Nanobody recognition of a Bacteroidota cupin

The target is a quercetin dioxygenase-like cupin family protein from Bacteroidota.

Target sequence: MKQSKEFLLHKEIAVETVGNGVTRQIFGYNSQILLAKITFEKGSIGDVHQHPHVQTSYIESGKFEVMINNSKQILEKGDGFFVPGDTDHGVVCLEAGVIIDTFTPAREDFLK

Starting nanobody, numbered sequentially along the chain: EVQLVESGGGLVQAGGSLRLSCVASGIGARMKALAWYRQPPGNERDWVATIFGTSTYYADSVKGRFTVSRDNAKNTLYLQMNSLEPEDTATYYCWDYDNAIWGQGTLVTVSS

This is the structural model for those sequences.
């Protein structure tokens, strides 16, 4: 697996459509870690059954209901959440916004 | 392959009610995460309501007037629309988040 540049300017990073009202930009990465910026429109869902990667996420803007296993919480700008490996989780976008996701190891499926 | 078919649209006077149905069929129809969107004439599709697991979510413009529900035995998503206004005139679509598929739409026209 390759690694990213050291400096990543958002205007130079490709925006990939990954769902209805959901886009993704891949920022810094190597084999050990990957950071992605996920942009959501109101009403969109980031529905992920589970993945082996450990994930930590930060709400940059907007409002989301986040489900982790059987627990749920409404999170907004400044809040975060943590997903252990192989744990069911999903998000519903209540107000348009951005979530910053970081994964370890890197989500190789995002890199083709 | 999953298919979604909406029905129940029609012409109704302001203040009236309609119930829309969206029948899901085919292998992979899970009924876990579904939504209603609407496209007013000459405009983009707007989110209306989402059902995700046991939770329901609504756009501000329809809260208190519209109710989304589901009947898993019939693989059917419903939208009960009350106190209809001319601004609710649109083609209504159902969306399956898991399968990334739209229905063909059903037209609702609200006249004064």
């Amino acid at each position: 697996m390759k690694q990213s540049k050291e400096f990543l300017l958002h205007k130079e990073i490709a925006v990939e459509t990954v769902g209805n009202g959901v886009t993704r930009q891949i920022f810094g990465y190597n084999s050990q870690i990957l950071l992605a910026k996920i942009t959501f429109e109101k009403g969109s869902i980031g529905d992920v059954h589970q993945h082996p990667h450990v994930q930590t996420s930060y709400i940059e803007s907007g409002k989301f209901e986040v489900m982790i296993n059987n627990s749920k919480q409404i999170l907004e700008k400044g809040d975060g959440f943590f997903v252990p490996g192989d744990t069911d989780h999903g998000v519903v976008c209540l107000e348009a916004g951005v979530i910053i996701d970081t994964f370890t190891p890197a989500r190789e499926d995002f890199l083709k | 392959e999953v298919q979604l078919v909406e029905s129940g649209g029609g012409l109704v006077q302001a203040g009236g009610s309609l119930r829309l149905s969206c029948v899901a069929s085919g292998i992979g129809a899970r009924m876990k995460a579904l939504a209603w969107y609407r496209q007013p004439p000459g405009n983009e599709r707007d989110w209306v309501a989402t059902i995700f697991g046991t939770s329901t979510y609504y756009a501000d413009s329809v809260k208190g007037r519209f109710t989304v529900s589901r009947d898993n035995a019939k693989n059917t998503l419903y939208l009960q629309m009350n106190s209809l206004e001319p601004e609710d005139t649109a083609t209504y679509y159902c969306w399956d988040y898991d399968n990334a598929i739209w229905g063909q739409g059903t037209l609702v026209t609200v006249s004064s």

All structures and binding changes are computed, not measured, and reflect how a predictive model rates each variant's interface.

Design 1. According to the prediction, Phe52Leu makes the binder better at holding the target. In CDR2, Phe52 rests against target Ile45, Met67 and Val92, whereas leucine keeps only Met67. Framework Tyr37 and Trp102 also lose target Asn20, so the contacts do not explain the gain. This design becomes the template.

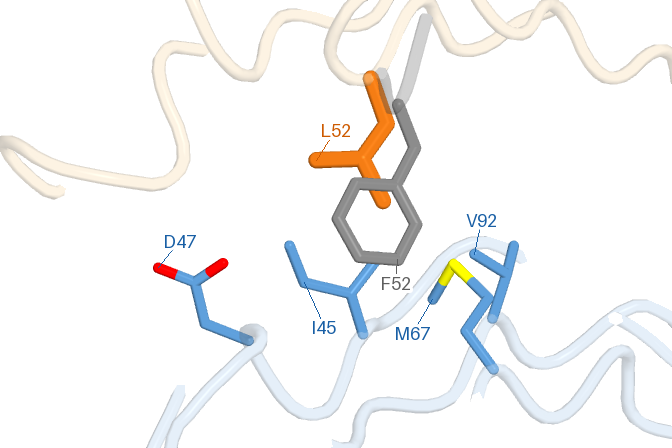
Phe52Leu near target Ile45, Met67 and Val92, with the old side chain gray, the new one orange and target residues blue. In every panel, a dashed line is a polar contact in that particular model; a bond that most other predictions lack is treated as absent in the text.

Design 2. The expected effect of Lys32Asn/Gly53Arg/Tyr97Asn/Ala100Leu on affinity is highly beneficial. In CDR3, Tyr97 hydrogen-bonds to the backbone of target Gly43; the shorter asparagine bonds to that of Ile45 instead, and binder Thr50 takes over Gly43. Arg53 and Leu100 only graze the target, and Asn32 makes no lasting contact. Binder Ala33 now meets Ile45, and Tyr37 regains Asn20. No single replacement can be credited, and all four enter the template.

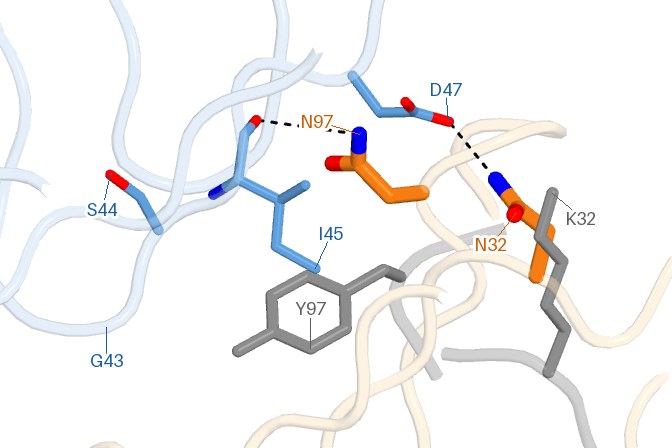
Tyr97Asn and Lys32Asn, with target Gly43, Ser44, Ile45 and Asp47.

Design 3. Relative to the template, Arg30Glu/Tyr57Arg/Leu100Ile makes the predicted interaction much weaker, leaving no reliable binding arrangement. Arg30 and Leu100 are peripheral, but Tyr57 in CDR2 hydrogen-bonds to target Glu65 and lies against Val92 and Leu94. Losing its ring is a plausible cause. The template stands.

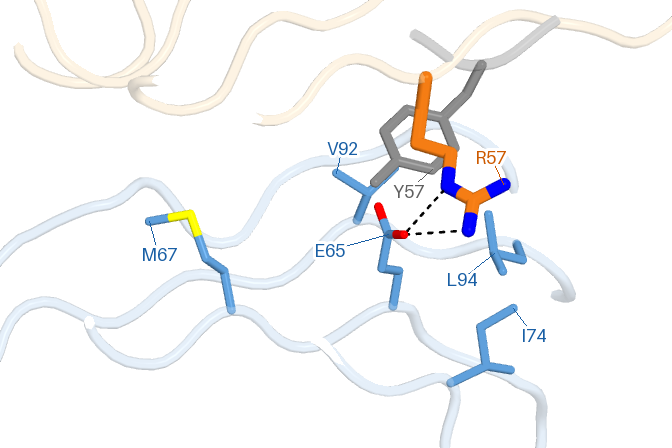
Tyr57Arg, with target Glu65, Val92 and Leu94.

Design 4. According to the prediction, Thr50Ser/Leu52Ile/Arg53Thr/Ser55Asp, all in CDR2, makes the binder far worse at holding the target. Serine loses Thr50's bond to target Gly43 and its packing against Ile45 and Val92. Ile52 gives up target Met67, and Thr53 has no stable partner. Asp55 turns a hydrogen bond with target Lys72 into a salt bridge, which apparently cannot offset the losses. None is kept.

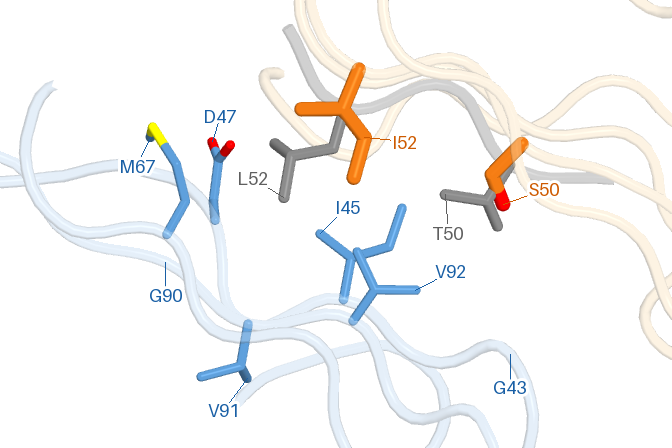
Leu52Ile and Thr50Ser, with target Gly43, Ile45, Met67 and Val92.

Design 5. The expected effect of Ala33Gly/Leu34Asn on affinity is beneficial. In CDR1, Ala33 sits against target Ile45, which glycine only brushes; position 34 brushes it before and after. Binder Asp60 loses a salt bridge with target Lys42. These contacts do not account for the gain, although glycine may let the loop settle more easily. Both replacements join the template.

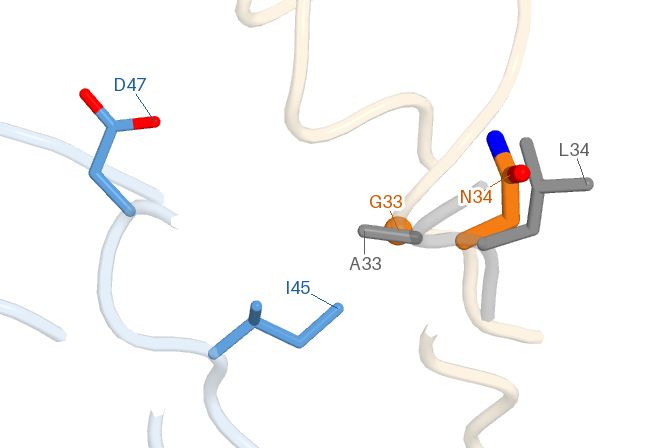
Ala33Gly and Leu34Asn, with target Ile45 and Asp47.

Design 6. Relative to the template, Gly33Phe/Leu52Tyr makes the modelled interaction much weaker, and no dependable complex emerges. Leu52 by now nestles among target Ile45, Val48, Met67 and Val92, with Gly33 also beside Ile45. Two aromatic rings probably crowd this patch. The template is unchanged.

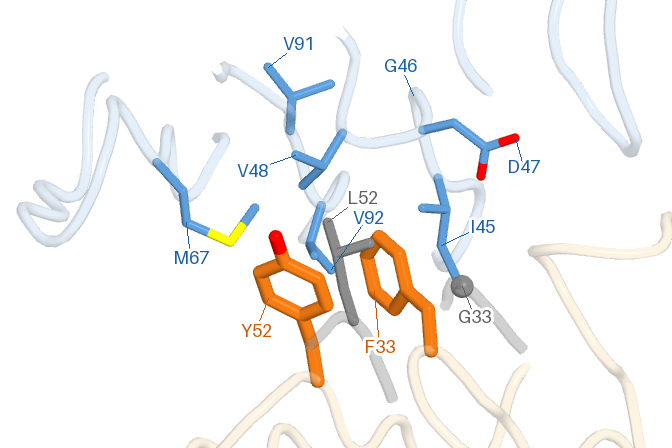
Leu52Tyr and Gly33Phe, with target Ile45, Val48, Met67 and Val92.

Design 7. According to the prediction, Asn32Tyr/Asn34Tyr/Tyr57Asn/Asn97Val makes the binder far worse at holding the target, with its placement uncertain. Asn57 is likely too short to span target Glu65, Val92 and Leu94. The new CDR1 tyrosines also add bulk near target Val48 and Ile45, and Val97 removes an amide beside Ile45, so the cause is unresolved. The set is dropped.

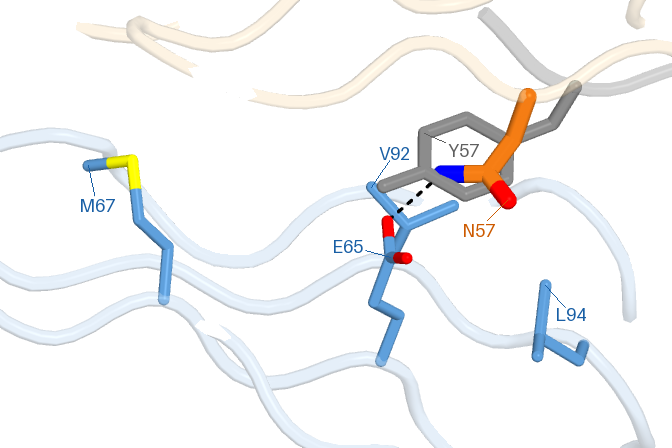
Tyr57Asn, with target Glu65, Val92 and Leu94.

Design 8. The expected effect of Asn34Gly/Thr50Val/Arg53Lys/Leu100Gln on affinity is severely detrimental, and the binder finds no convincing position. Valine lacks the hydroxyl that lets Thr50 bond to target Gly43. The template's Arg53 now pairs with target Asp88 and bonds to the Asn69 backbone; lysine keeps the charge but may not bridge both. Positions 34 and 100 have only marginal contacts to lose. The template stands.

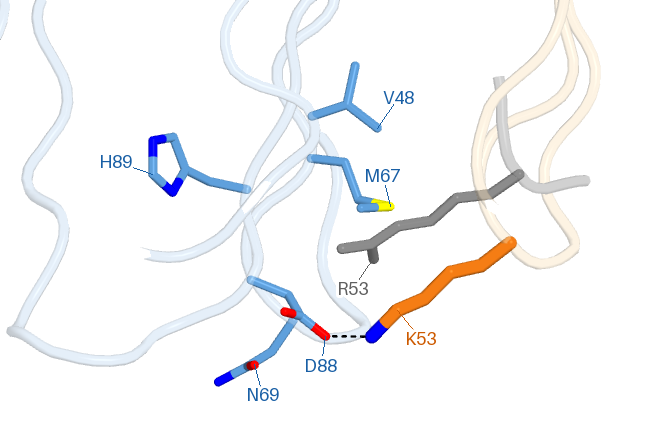
Arg53Lys, with target Asn69 and Asp88.

Design 9. Relative to the template, Asn32Leu/Thr50Asn/Tyr57Phe/Leu100Ala makes the predicted interaction much weaker, with no trustworthy complex. Phenylalanine retains the ring at 57 but cannot hydrogen-bond to target Glu65. Asparagine lacks the methyl group that suits Thr50 to target Ile45 and Val92. Either loss could matter more than the light contacts at 32 and 100. Nothing is carried forward.

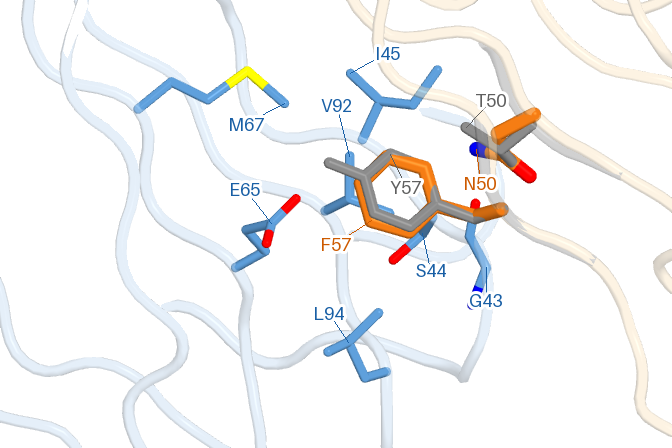
Tyr57Phe and Thr50Asn, laid onto the template's pose, with target Gly43, Ile45, Glu65 and Val92.

Design 10. According to the prediction, Leu52Trp makes the binder worse at holding the target. The indole trades target Val48 for Gly90, Val91 and Asp47, hydrogen-bonding to the last, and binder Asn32 and Arg53 also engage Asp47. However, Thr50 loses target Val92 and Arg53 loses the Asn69 backbone. The large ring seems to win contacts by unseating its neighbors. Leucine stays.

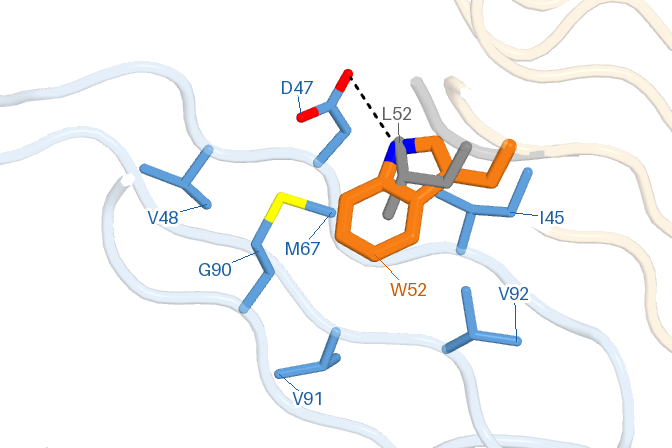
Leu52Trp, with target Ile45, Asp47, Met67, Gly90 and Val92.

Design 11. The expected effect of Gly33Trp on affinity is severely detrimental. Where glycine only skims target Ile45, tryptophan covers Ile45 through Val48, plus Gly90 and Val91. Binder Leu52 loses Ile45 and Val48, suggesting that the two side chains compete for one surface. Glycine stays.

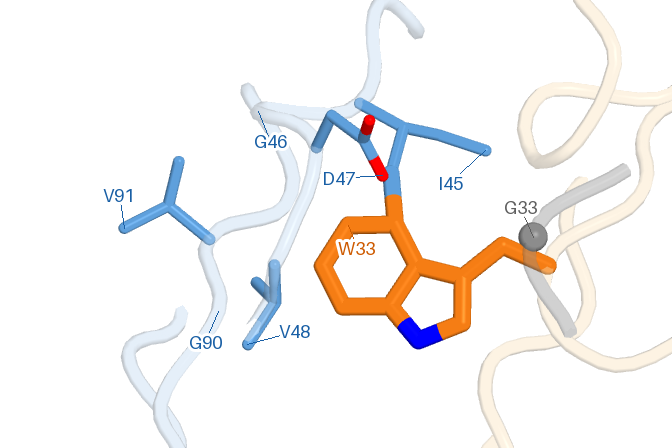
Gly33Trp, with target Ile45, Asp47, Val48, Gly90 and Val91.

Design 12. Relative to the template, Asn32Asp/Ser55Tyr/Tyr57Arg/Leu100Thr makes the modelled interaction much weaker, and the complex is poorly defined. Tyr55 puts a ring where a small hydroxyl meets target Lys72, and Asp32 may be repelled by target Asp47. Arg57 could in principle pair with target Glu65, but probably covers Val92 and Leu94 poorly. The set is discarded.

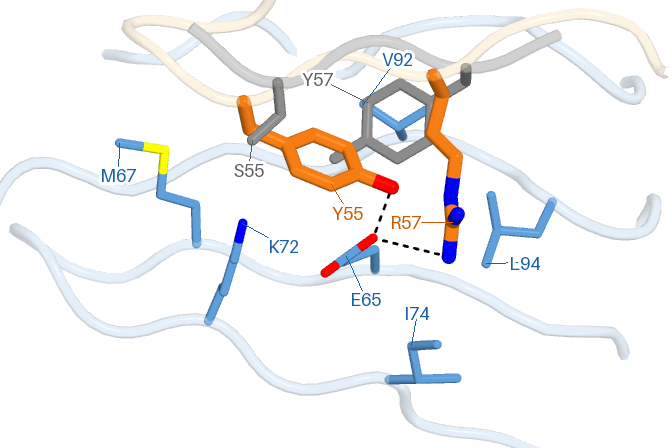
Tyr57Arg and Ser55Tyr, with target Glu65, Lys72, Val92 and Leu94.

Design 13. According to the prediction, Arg53Asp/Tyr57Gly/Asn97Arg makes the binder far worse at holding the target, with no credible placement. Asp53 sets a like charge opposite target Asp88, Gly57 removes the whole side chain serving target Glu65, Val92 and Leu94, and Arg97 adds length beside target Ile45. Any of these could be responsible. The template stands.

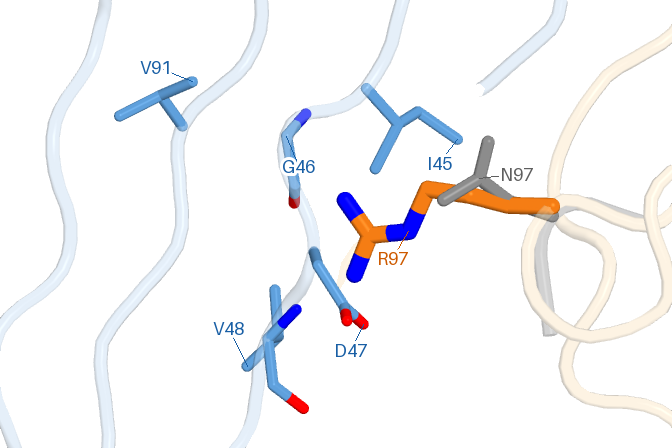
Asn97Arg, laid onto the template's pose, with target Ile45, Asp47 and Val48.

Design 14. The expected effect of Gly33Asn/Leu52Gln/Asn97Leu on affinity is severely detrimental, leaving the binding mode unresolved. All three positions border target Ile45. Glutamine brings an amide into leucine's nonpolar seat, Asn33 may crowd it, and Leu97 has no side-chain hydrogen-bonding group. None is retained.

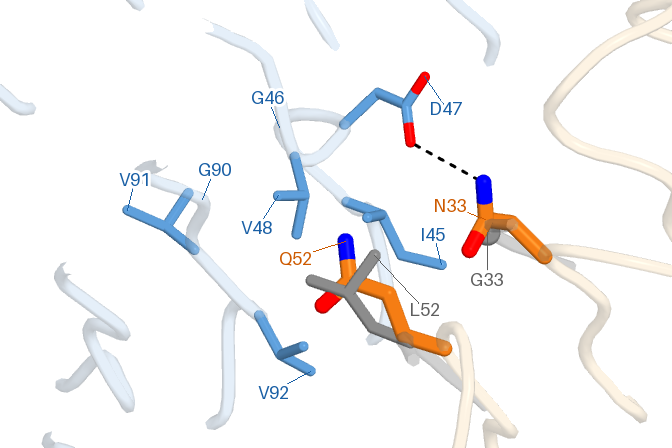
Leu52Gln and Gly33Asn, with target Ile45, Val48 and Val92.

Design 15. Relative to the template, Ile51Leu makes the predicted interaction weaker. Ile51 in CDR2 hardly reaches target Ile45, and leucine has no persistent contact. Binder Arg53 loses its bond to the target Asn69 backbone, which suggests that position 51 acts indirectly by shaping the loop. Isoleucine stays.

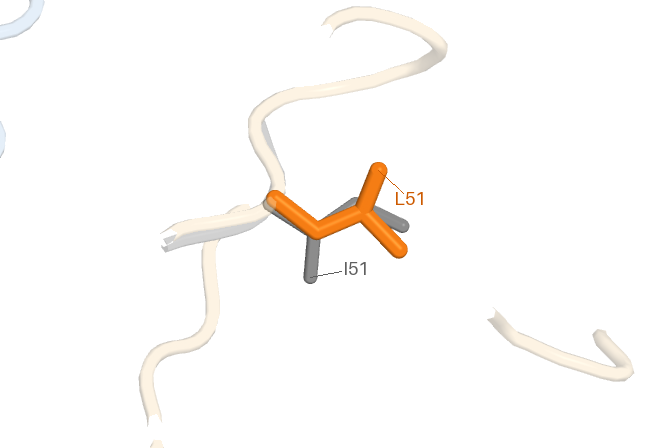
Ile51Leu, with no target residue close enough to be drawn.

Design 16. According to the prediction, Met31Leu/Thr54Glu/Asp98His makes the binder better at holding the target. Positions 31 and 54 have no stable target contact before or after. Unlike Asp98, His98 in CDR3 hydrogen-bonds through its backbone to target Asp47. Binder Gly33 does likewise, while Asn32 leans on Asp47 and bonds to the Val48 backbone. Removing a negative charge may ease the approach to Asp47, though that replacement is not tested alone. All three enter the template.

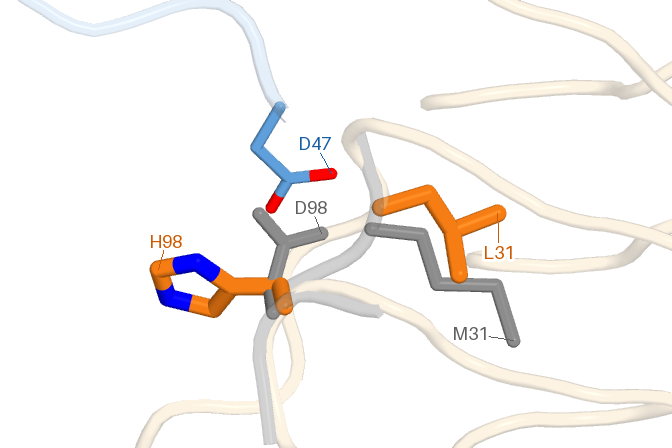
Asp98His and Met31Leu, with target Asp47.

Design 17. The expected effect of Leu52Ile on affinity is severely detrimental. Leucine contacts target Ile45, Val48, Met67, Val91 and Val92, while its isomer keeps only Val48 and Met67. Binder Gly33 loses its bond to target Asp47, and Arg53 loses Met67. Branching next to the backbone appears to be the wrong shape here. Leucine stays.

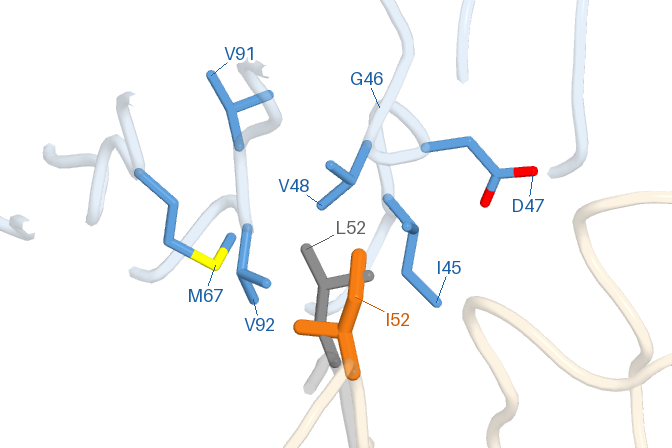
Leu52Ile, with target Ile45, Val48, Met67, Val91 and Val92.

The best overall is design 16, which combines the replacements of designs 1, 2, 5 and 16 and is predicted to bind far better than the starting nanobody, with a confidently modelled interface.

Final sequence: EVQLVESGGGLVQAGGSLRLSCVASGIGARLNGNAWYRQPPGNERDWVATILRESTYYADSVKGRFTVSRDNAKNTLYLQMNSLEPEDTATYYCWDNHNLIWGQGTLVTVSS

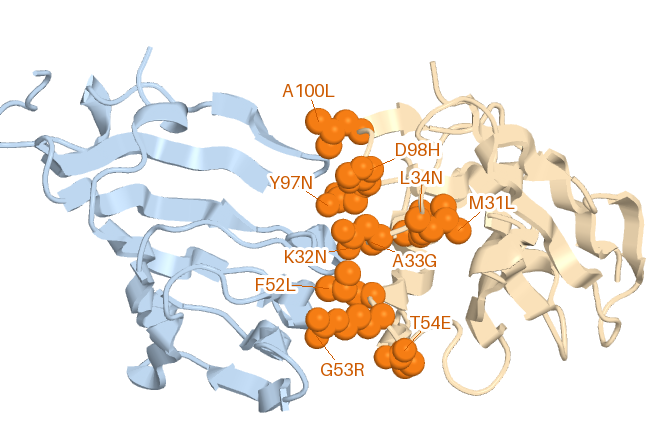
The final complex, with the target pale blue, the binder pale orange and side chains that differ from the start as orange spheres.

The predictions favor a close fit to the target's nonpolar patch of Ile45, Val48, Met67, Val91 and Val92. Leucine at binder position 52 suits it better than phenylalanine, tryptophan or isoleucine, supported by Ile51 and a minimal residue at 33.

Around this patch, the favored design places polar partners. Thr50 bonds to target Gly43, Arg53 to Asp88 and Asn69, and Ser55 to Lys72, while Tyr57 offers a hydroxyl to Glu65 and a ring to Val92 and Leu94. Asn32, Asn97 and the backbones of Gly33 and His98 gather around target Asp47. These preferences are less certain, since they come from grouped replacements. Binder Tyr37, Trp95 and Trp102 meet target Asn20, and Trp47 meets Lys42 and Gly43, but these positions are never varied.

The predictions argue against bulk at 33 or 52 and, more tentatively, against replacing Thr50 or Tyr57 or placing acids near target Asp47 and Asp88. Above all, they disfavor new contacts gained by displacing well-fitted neighbors.